# Side-chain edits at a nanobody interface with a bacterial ABM domain protein

The site on this bacterial ABM domain-containing protein posed a mixed chemical problem. Across its helices, strands and connecting loop, nonpolar side chains lay among charged residues and exposed backbone, so a binder had to cover hydrophobic surface without leaving polar groups unpaired.

Target sequence: MYSRNVSFKLKAKSAAEFTKILEGEVIPLLRRQRGFDDAISFIAPERNEAVTISLWNKKEDAETYNQKTYPEILRALSRVIEGTPKVETFEVGNSTSHQIAASAVGC

Starting nanobody (VHH) sequence: QVQLQESGGGLVQAGGSLRLSCAASGSISSDNIMTWYRQAPGKQREWVATMLVPDVTNYASSVEGRFTLSRDNAKNTVYLQMNSLKPEDTAVYYCNLLRGTREYWGQGTQVTVSS

Computed backbone of the complex, before any changes:
Amino acid sequence: MYSRNVSFKLKAKSAAEFTKILEGEVIPLLRRQRGFDDAISFIAPERNEAVTISLWNKKEDAETYNQKTYPEILRALSRVIEGTPKVETFEVGNSTSHQIAASAVGC
Amino acid sequence: QVQLQESGGGLVQAGGSLRLSCAASGSISSDNIMTWYRQAPGKQREWVATMLVPDVTNYASSVEGRFTLSRDNAKNTVYLQMNSLKPEDTAVYYCNLLRGTREYWGQGTQVTVSS
Repeated sequence: MYSRNVSFKLKAKSAAEFTKILEGEVIPLLRRQRGFDDAISFIAPERNEAVTISLWNKKEDAETYNQKTYPEILRALSRVIEGTPKVETFEVGNSTSHQIAASAVGC
Repeated sequence: QVQLQESGGGLVQAGGSLRLSCAASGSISSDNIMTWYRQAPGKQREWVATMLVPDVTNYASSVEGRFTLSRDNAKNTVYLQMNSLKPEDTAVYYCNLLRGTREYWGQGTQVTVSS
């Protein structure tokens, strides 16, 4: 399982609208993506910052999303964000919400 | 590996115009994000403008209405048209390309606006 973490700088007083766009436009689009598992957003209104984390079954699914669909997400968010969102990717190591299987060494 | 080369900087009087260019050594696809930053002496690097996707641009409030991004795909070049320049626009301007998770920077071009 693979995470895609995106850090946003928000325009002043835009946190509520950012959340509205996530709920109404972004999340429905994510739910239709091949290999999409889950997403969570974090909002820091006093700093005009947000972080979204999306979880993907395979690295290739996250890469396809990045190439084909993420530009539409950026278009939807463009009026509430500043700068260039910072994207970082990780393998999921541990989760209390998801079963993360360790690699089995065959006997 | 992508190399970026900025050009078009120089000395201009307040109220004047300059057009900066950022040429990439390889093809720029529609999923590449192109950003201009600037850095004045003794200050932190400051975001100026981003072409998030084709036909979607955003600008820092300090430059909105005065600066305009455009792209020439045949030349693999993004332009920053700077109008109504002010002394506070004086800085080294850097081009940045984000391709997937990889980030590339140019060497910078100096813009100096005299009063």

Every structure and reported effect came from computational prediction rather than measurement. Numbering is sequential along each chain and follows no antibody scheme. All edits were made to the binder, and target residues are identified as such.

## 1. L52R

Of the starting design and the L52R variant, the better predicted binder was the starting design, which remained the running best. In CDR2, L52 had rested against target helix residues L74 and S78, whereas the arginine variant could not be placed reliably. A long, charged side chain probably suited this partly hydrophobic patch poorly.

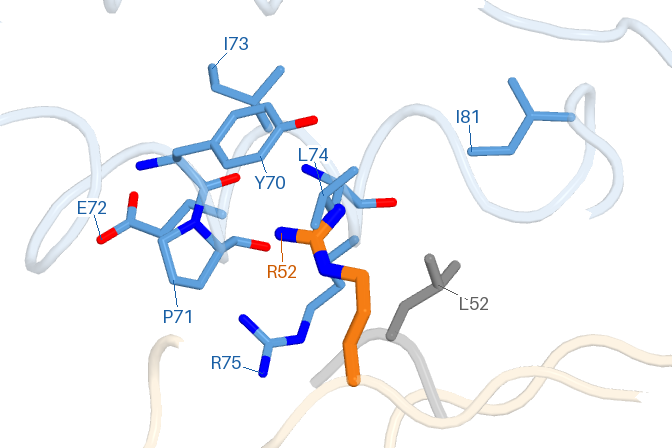
L52R laid onto the earlier design's pose near target L74, R75 and I81, with the old side chain gray, the new one orange and target residues blue. Dashes in these pictures mark polar contacts in a single prediction; the discussion ignores those that don't recur across predictions.

## 2. G100W

G100W appeared to improve predicted binding greatly and was carried forward. In CDR3, G100 had only grazed target N66. Tryptophan spread across target helix residues A62, E63 and N66 and strand residues R4 and T89, and hydrogen-bonded to target E63. Binder T101 also gained contact with target E88. The broad indole ring probably covered unused surface while its NH offered a polar partner.

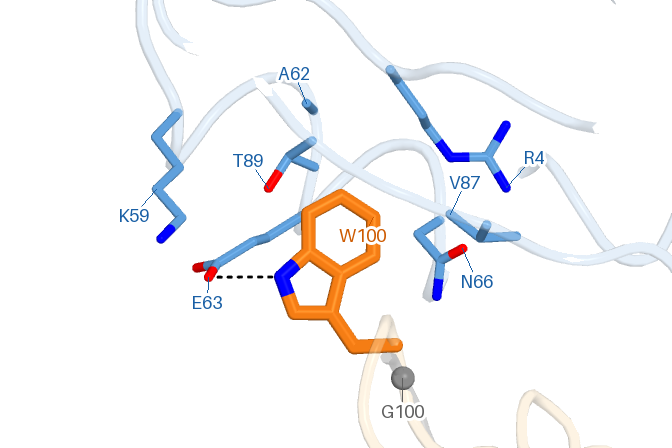
G100W with target R4, A62, E63, N66 and T89.

## 3. D55P

What D55P did to predicted binding was reduce it, and the edit was dropped. In CDR2, D55 had formed a salt bridge with target R75, while proline made no stable contact. Loss of the charge pair was the likely cause, although proline may also have constrained the loop.

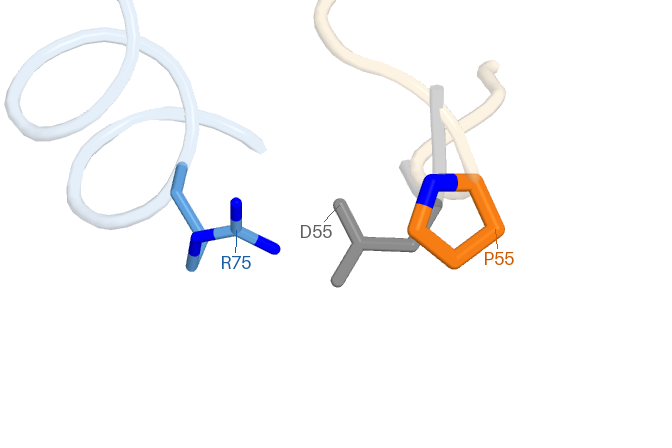
D55P with target R75.

## 4. L98F

For L98F, the predicted consequence was improved binding, and this variant became the running best. In CDR3, L98 had scarcely reached target T84 and P85, whereas phenylalanine lay against target T84, K86 and V87. Binder Y37 gained a hydrogen bond to target T84, binder T50 switched its bond from that residue to the target G83 backbone, and binder L52 gained contact with target L74. Better reach toward the strand plausibly explained the gain.

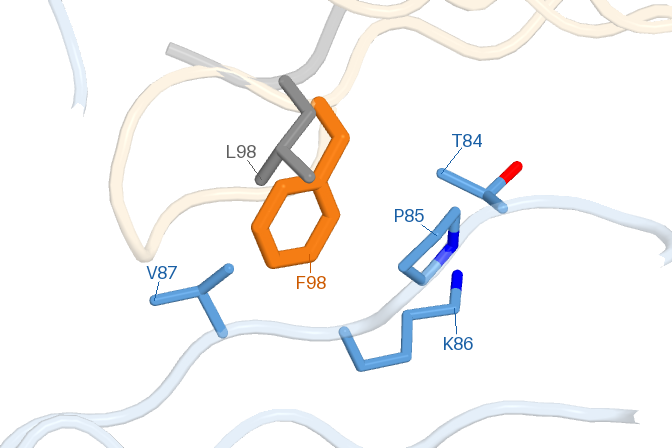
L98F with target T84, P85, K86 and V87.

## 5. F98Q

The effect of F98Q on computed binding was neutral, so F98 stayed. Glutamine replaced the ring's packing with a hydrogen bond to the target P85 backbone. Binder Y37 lost its bond to target T84, and binder T50 switched back to that residue. An aromatic ring was therefore apparently dispensable if a polar contact took its place.

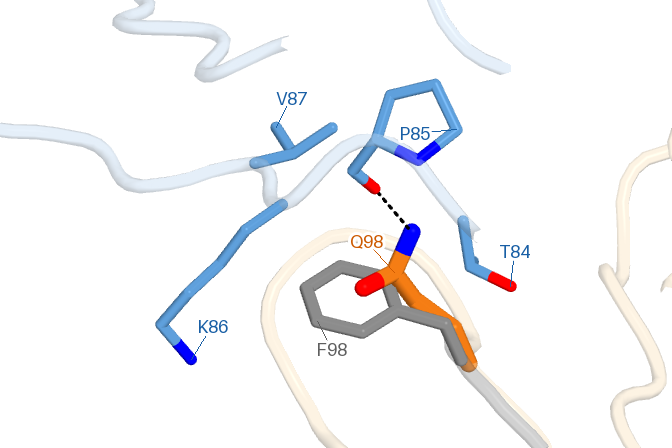
F98Q with target T84, P85, K86 and V87.

## 6. N58H

Modelled binding for N58H was worse than for the running best, and N58 was retained. This CDR2 asparagine had hydrogen-bonded to the backbone of target S78 and I81. Histidine bonded to the backbone of target I81 and G83 and leaned on target I81 and E82, while binder Y37 and F98 lost contacts with target T84. The compact amide may have fitted the end of the helix better than the ring did.

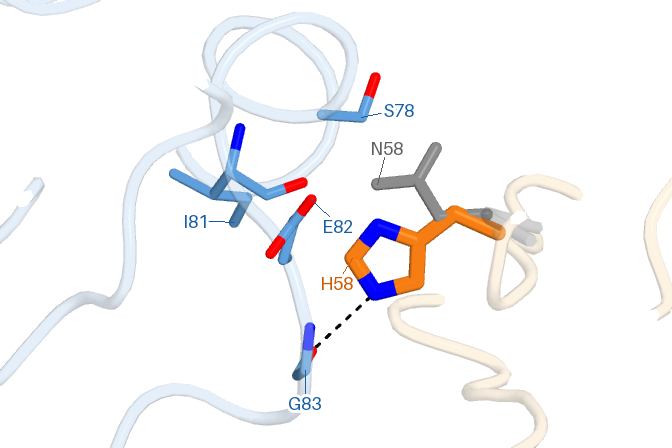
N58H with target S78, I81, E82 and G83.

## 7. Y59W

Of the running best and the Y59W variant, neither was predicted to bind better, and Y59 stayed. Both aromatic residues at this CDR2 position only brushed target K11, probably too peripheral a contact to matter. Binder V53 lost contact with target L74 at no evident cost.

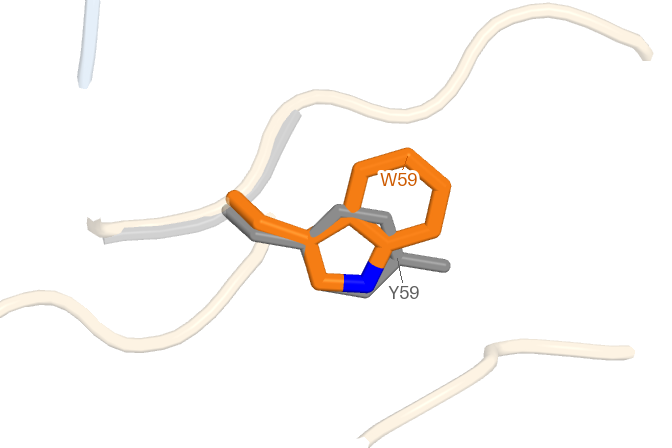
Y59W, with no target residue close enough to be drawn.

## 8. V56Q

V56Q appeared to impair predicted binding and was discarded. In CDR2, V56 had rested against target R75. Glutamine lay against target S78 instead, and binder L52 lost contact with target L74. The longer, polar side chain may have disturbed packing along the helix.

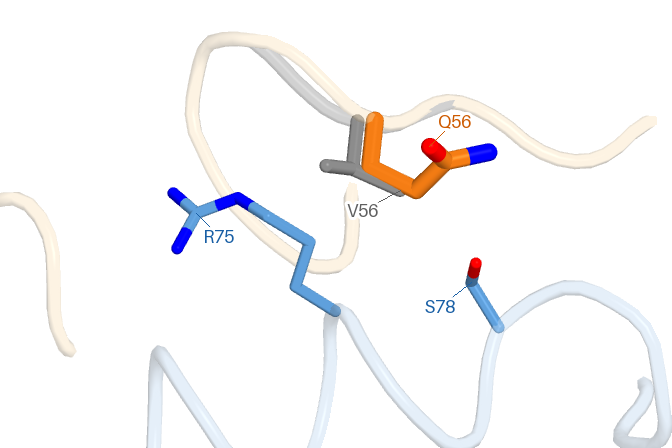
V56Q with target R75 and S78.

## 9. T101I

What T101I did to computed binding was essentially nothing, and T101 was kept. Both side chains at this CDR3 position lay against target V87 and E88, suggesting that their shared branched shape sufficed without the hydroxyl. An added contact between binder W100 and target V87 brought no evident benefit.

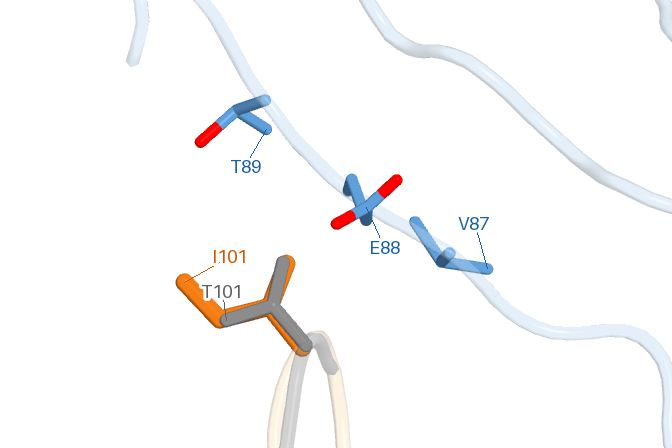
T101I with target V87, E88 and T89.

## 10. I33L/T35S

For I33L/T35S, the predicted consequence was improved binding, and both CDR1 edits entered the running best. I33 had contacted target L74 and T84, whereas leucine contacted target T84 and P85. Serine preserved the hydrogen bond from position 35 to target T84. Binder T50 gained a bond to target T84 and binder T101 reached target T89, although binder V53, V56 and F98 lost some packing. This variant alone could not assign the gain to either edit.

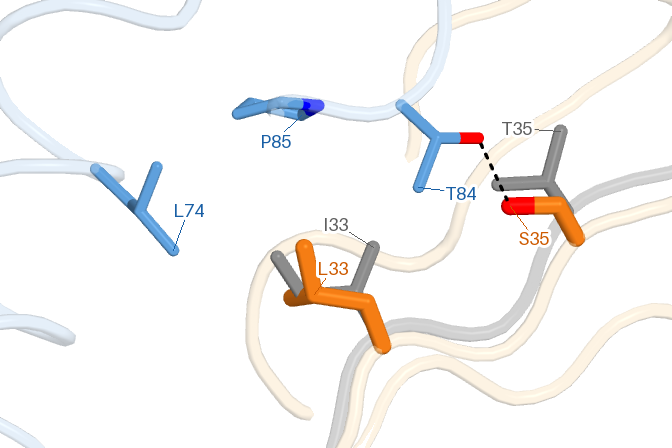
I33L/T35S with target L74, T84 and P85.

## 11. L33I

The effect of L33I on predicted binding was neutral, and L33 stayed. Isoleucine exchanged contacts with target T84 and P85 for target L74, and binder T50 lost its bond to target T84. Because S35 remained, this reversion pointed to T35S as the source of the preceding gain. Serine may have fitted more easily beside target T84, but the contacts did not establish why it helped.

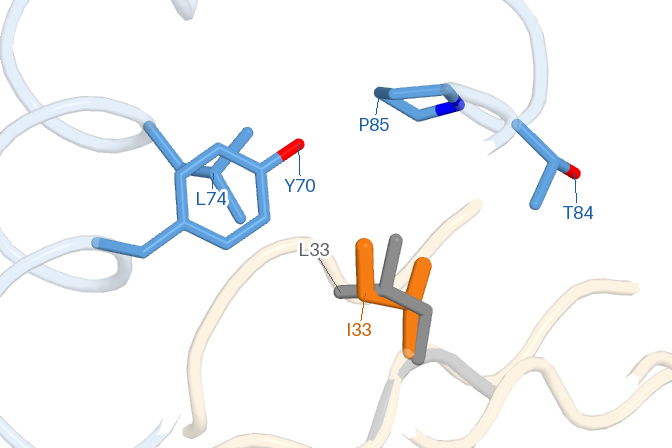
L33I with target Y70, L74, T84 and P85.

## 12. E103Q

Modelled binding for E103Q was worse than for the running best, so E103 was retained. This CDR3 glutamate had formed a salt bridge with target K86, which glutamine hardly touched. Since the two side chains are similar in size, the negative charge was probably what mattered.

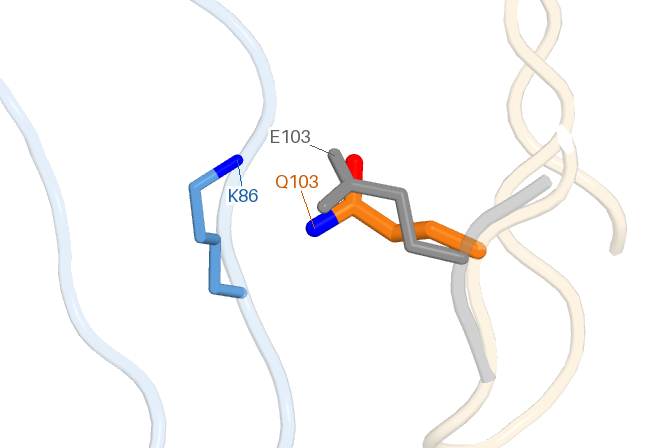
E103Q with target K86.

## 13. N58H

Of the running best, now carrying I33L/T35S, and its N58H variant, the better predicted binder was the running best, which was kept. Histidine again traded the backbone bond to target S78 for one to target G83, and binder L52 lost contact with target L74. The same result in two backgrounds supported a preference for asparagine's geometry.

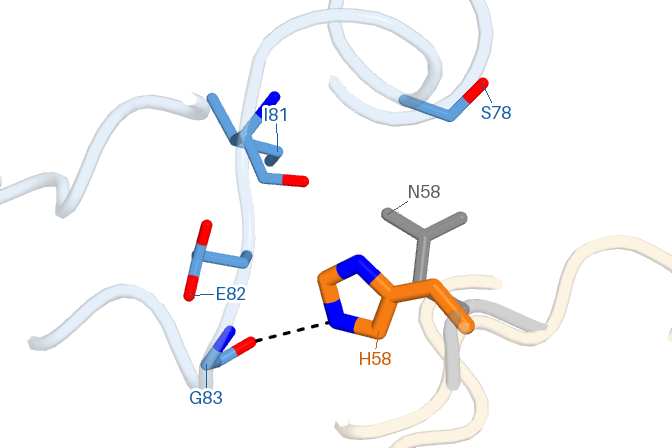
N58H with target S78, I81, E82 and G83.

## 14. F98L

F98L appeared to impair computed binding and was not adopted. Phenylalanine had lain against target K86 and V87, whereas leucine only skimmed target T84, P85 and K86. Together with F98Q, this suggested that position 98 needed firm engagement, through either packing or a hydrogen bond, and that leucine supplied neither.

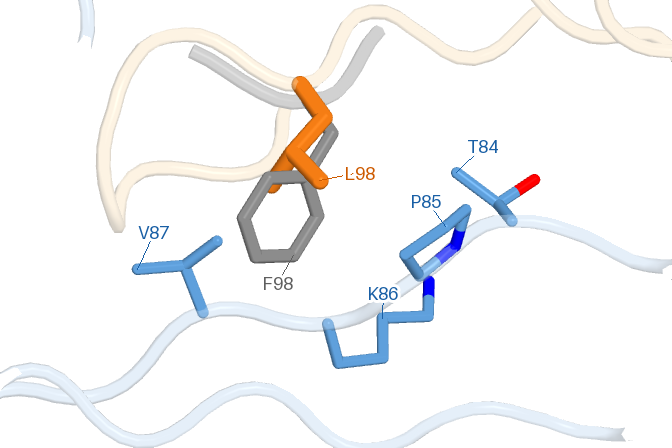
F98L with target T84, P85, K86 and V87.

## 15. V53E

What V53E did to predicted binding was reduce it, and V53 stayed in CDR2. Glutamate kept valine's contact with target P71 and added a salt bridge to target R75. However, binder L33 and L52 lost contact with target P85, and binder T50 lost its bond to target T84. These losses, or the cost of placing another carboxylate near binder D55, may have outweighed the new charge pair.

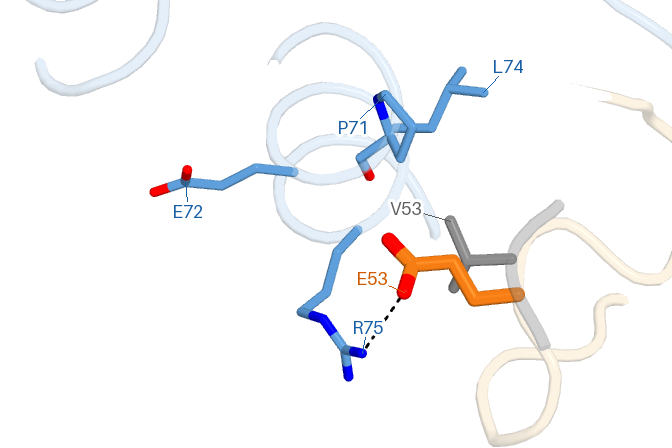
V53E with target P71, E72, L74 and R75.

## 16. W100G

For W100G, the predicted consequence was far weaker binding, and W100 was retained. Glycine gave up the hydrogen bond to target E63 and the packing across helix and strands, leaving only a glancing contact with target V87. Binder F98 and T101 also lost their packing against target V87, suggesting that tryptophan helped seat the neighbouring CDR3 residues.

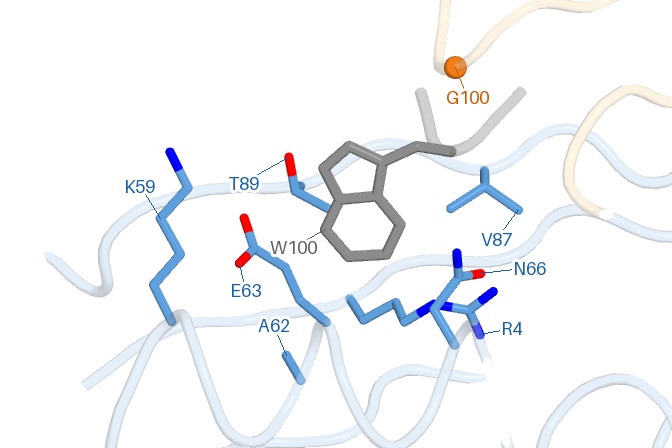
W100G with target R4, A62, E63, N66, V87 and T89.

## 17. L33T/S35P

The effect of L33T/S35P on computed binding was strongly negative, and both edits were discarded. L33 had rested on target T84 and P85, whereas threonine barely reached target T84. Proline lay against that residue but could not replace serine's hydrogen bond, and binder Y37 lost its bond there too. Reduced packing, lost hydrogen bonds or backbone distortion by proline could each have contributed, and the two edits were not tested separately.

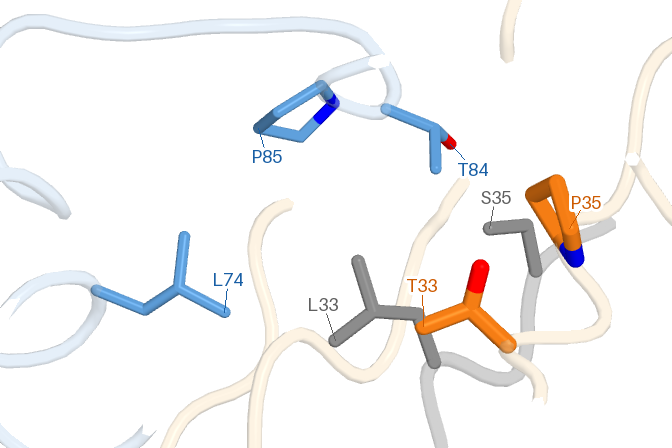
L33T/S35P with target L74, T84 and P85.

## Final design and target preferences

The best design overall was variant 10, carrying I33L/T35S/L98F/G100W. It was predicted to bind far better than the starting design, and its interface was modelled with confidence.

Final sequence: QVQLQESGGGLVQAGGSLRLSCAASGSISSDNLMSWYRQAPGKQREWVATMLVPDVTNYASSVEGRFTLSRDNAKNTVYLQMNSLKPEDTAVYYCNLFRWTREYWGQGTQVTVSS

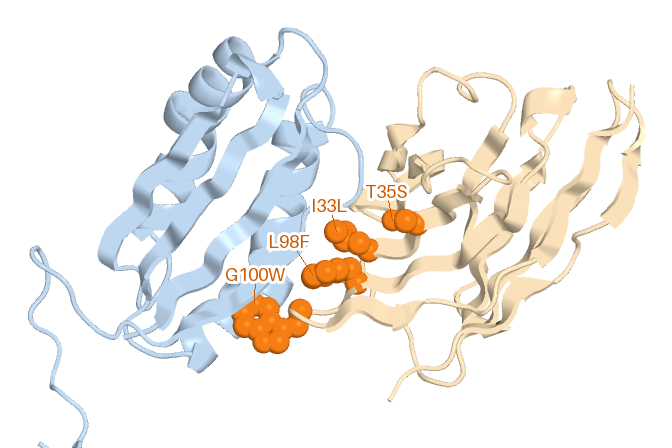
The whole final complex, with the target pale blue, the binder pale orange and side chains that differ from the start as orange spheres.

The predictions most strongly favored tryptophan at binder position 100, spanning the target's helix and strands. At position 98 they favored a side chain that engaged the target firmly, with phenylalanine and glutamine performing alike. Around target T84 they favored hydroxyl groups, supplied by binder S35, Y37 and T50, with serine apparently preferable to threonine at 35. In CDR2 they favored nonpolar L52, V53 and V56, together with N58 for bonding to the target backbone. Acidic D55 and E103 were the preferred partners for target R75 and K86, respectively.

Binder position 33 tolerated leucine or isoleucine, 59 tyrosine or tryptophan, and 101 threonine or isoleucine. The predictions disfavored glycine at 100 and the L33T/S35P pair most of all. They also disfavored leucine at 98, histidine at 58, arginine at 52, glutamine at 56, removal of either salt bridge, and glutamate at 53, even though it formed a salt bridge of its own.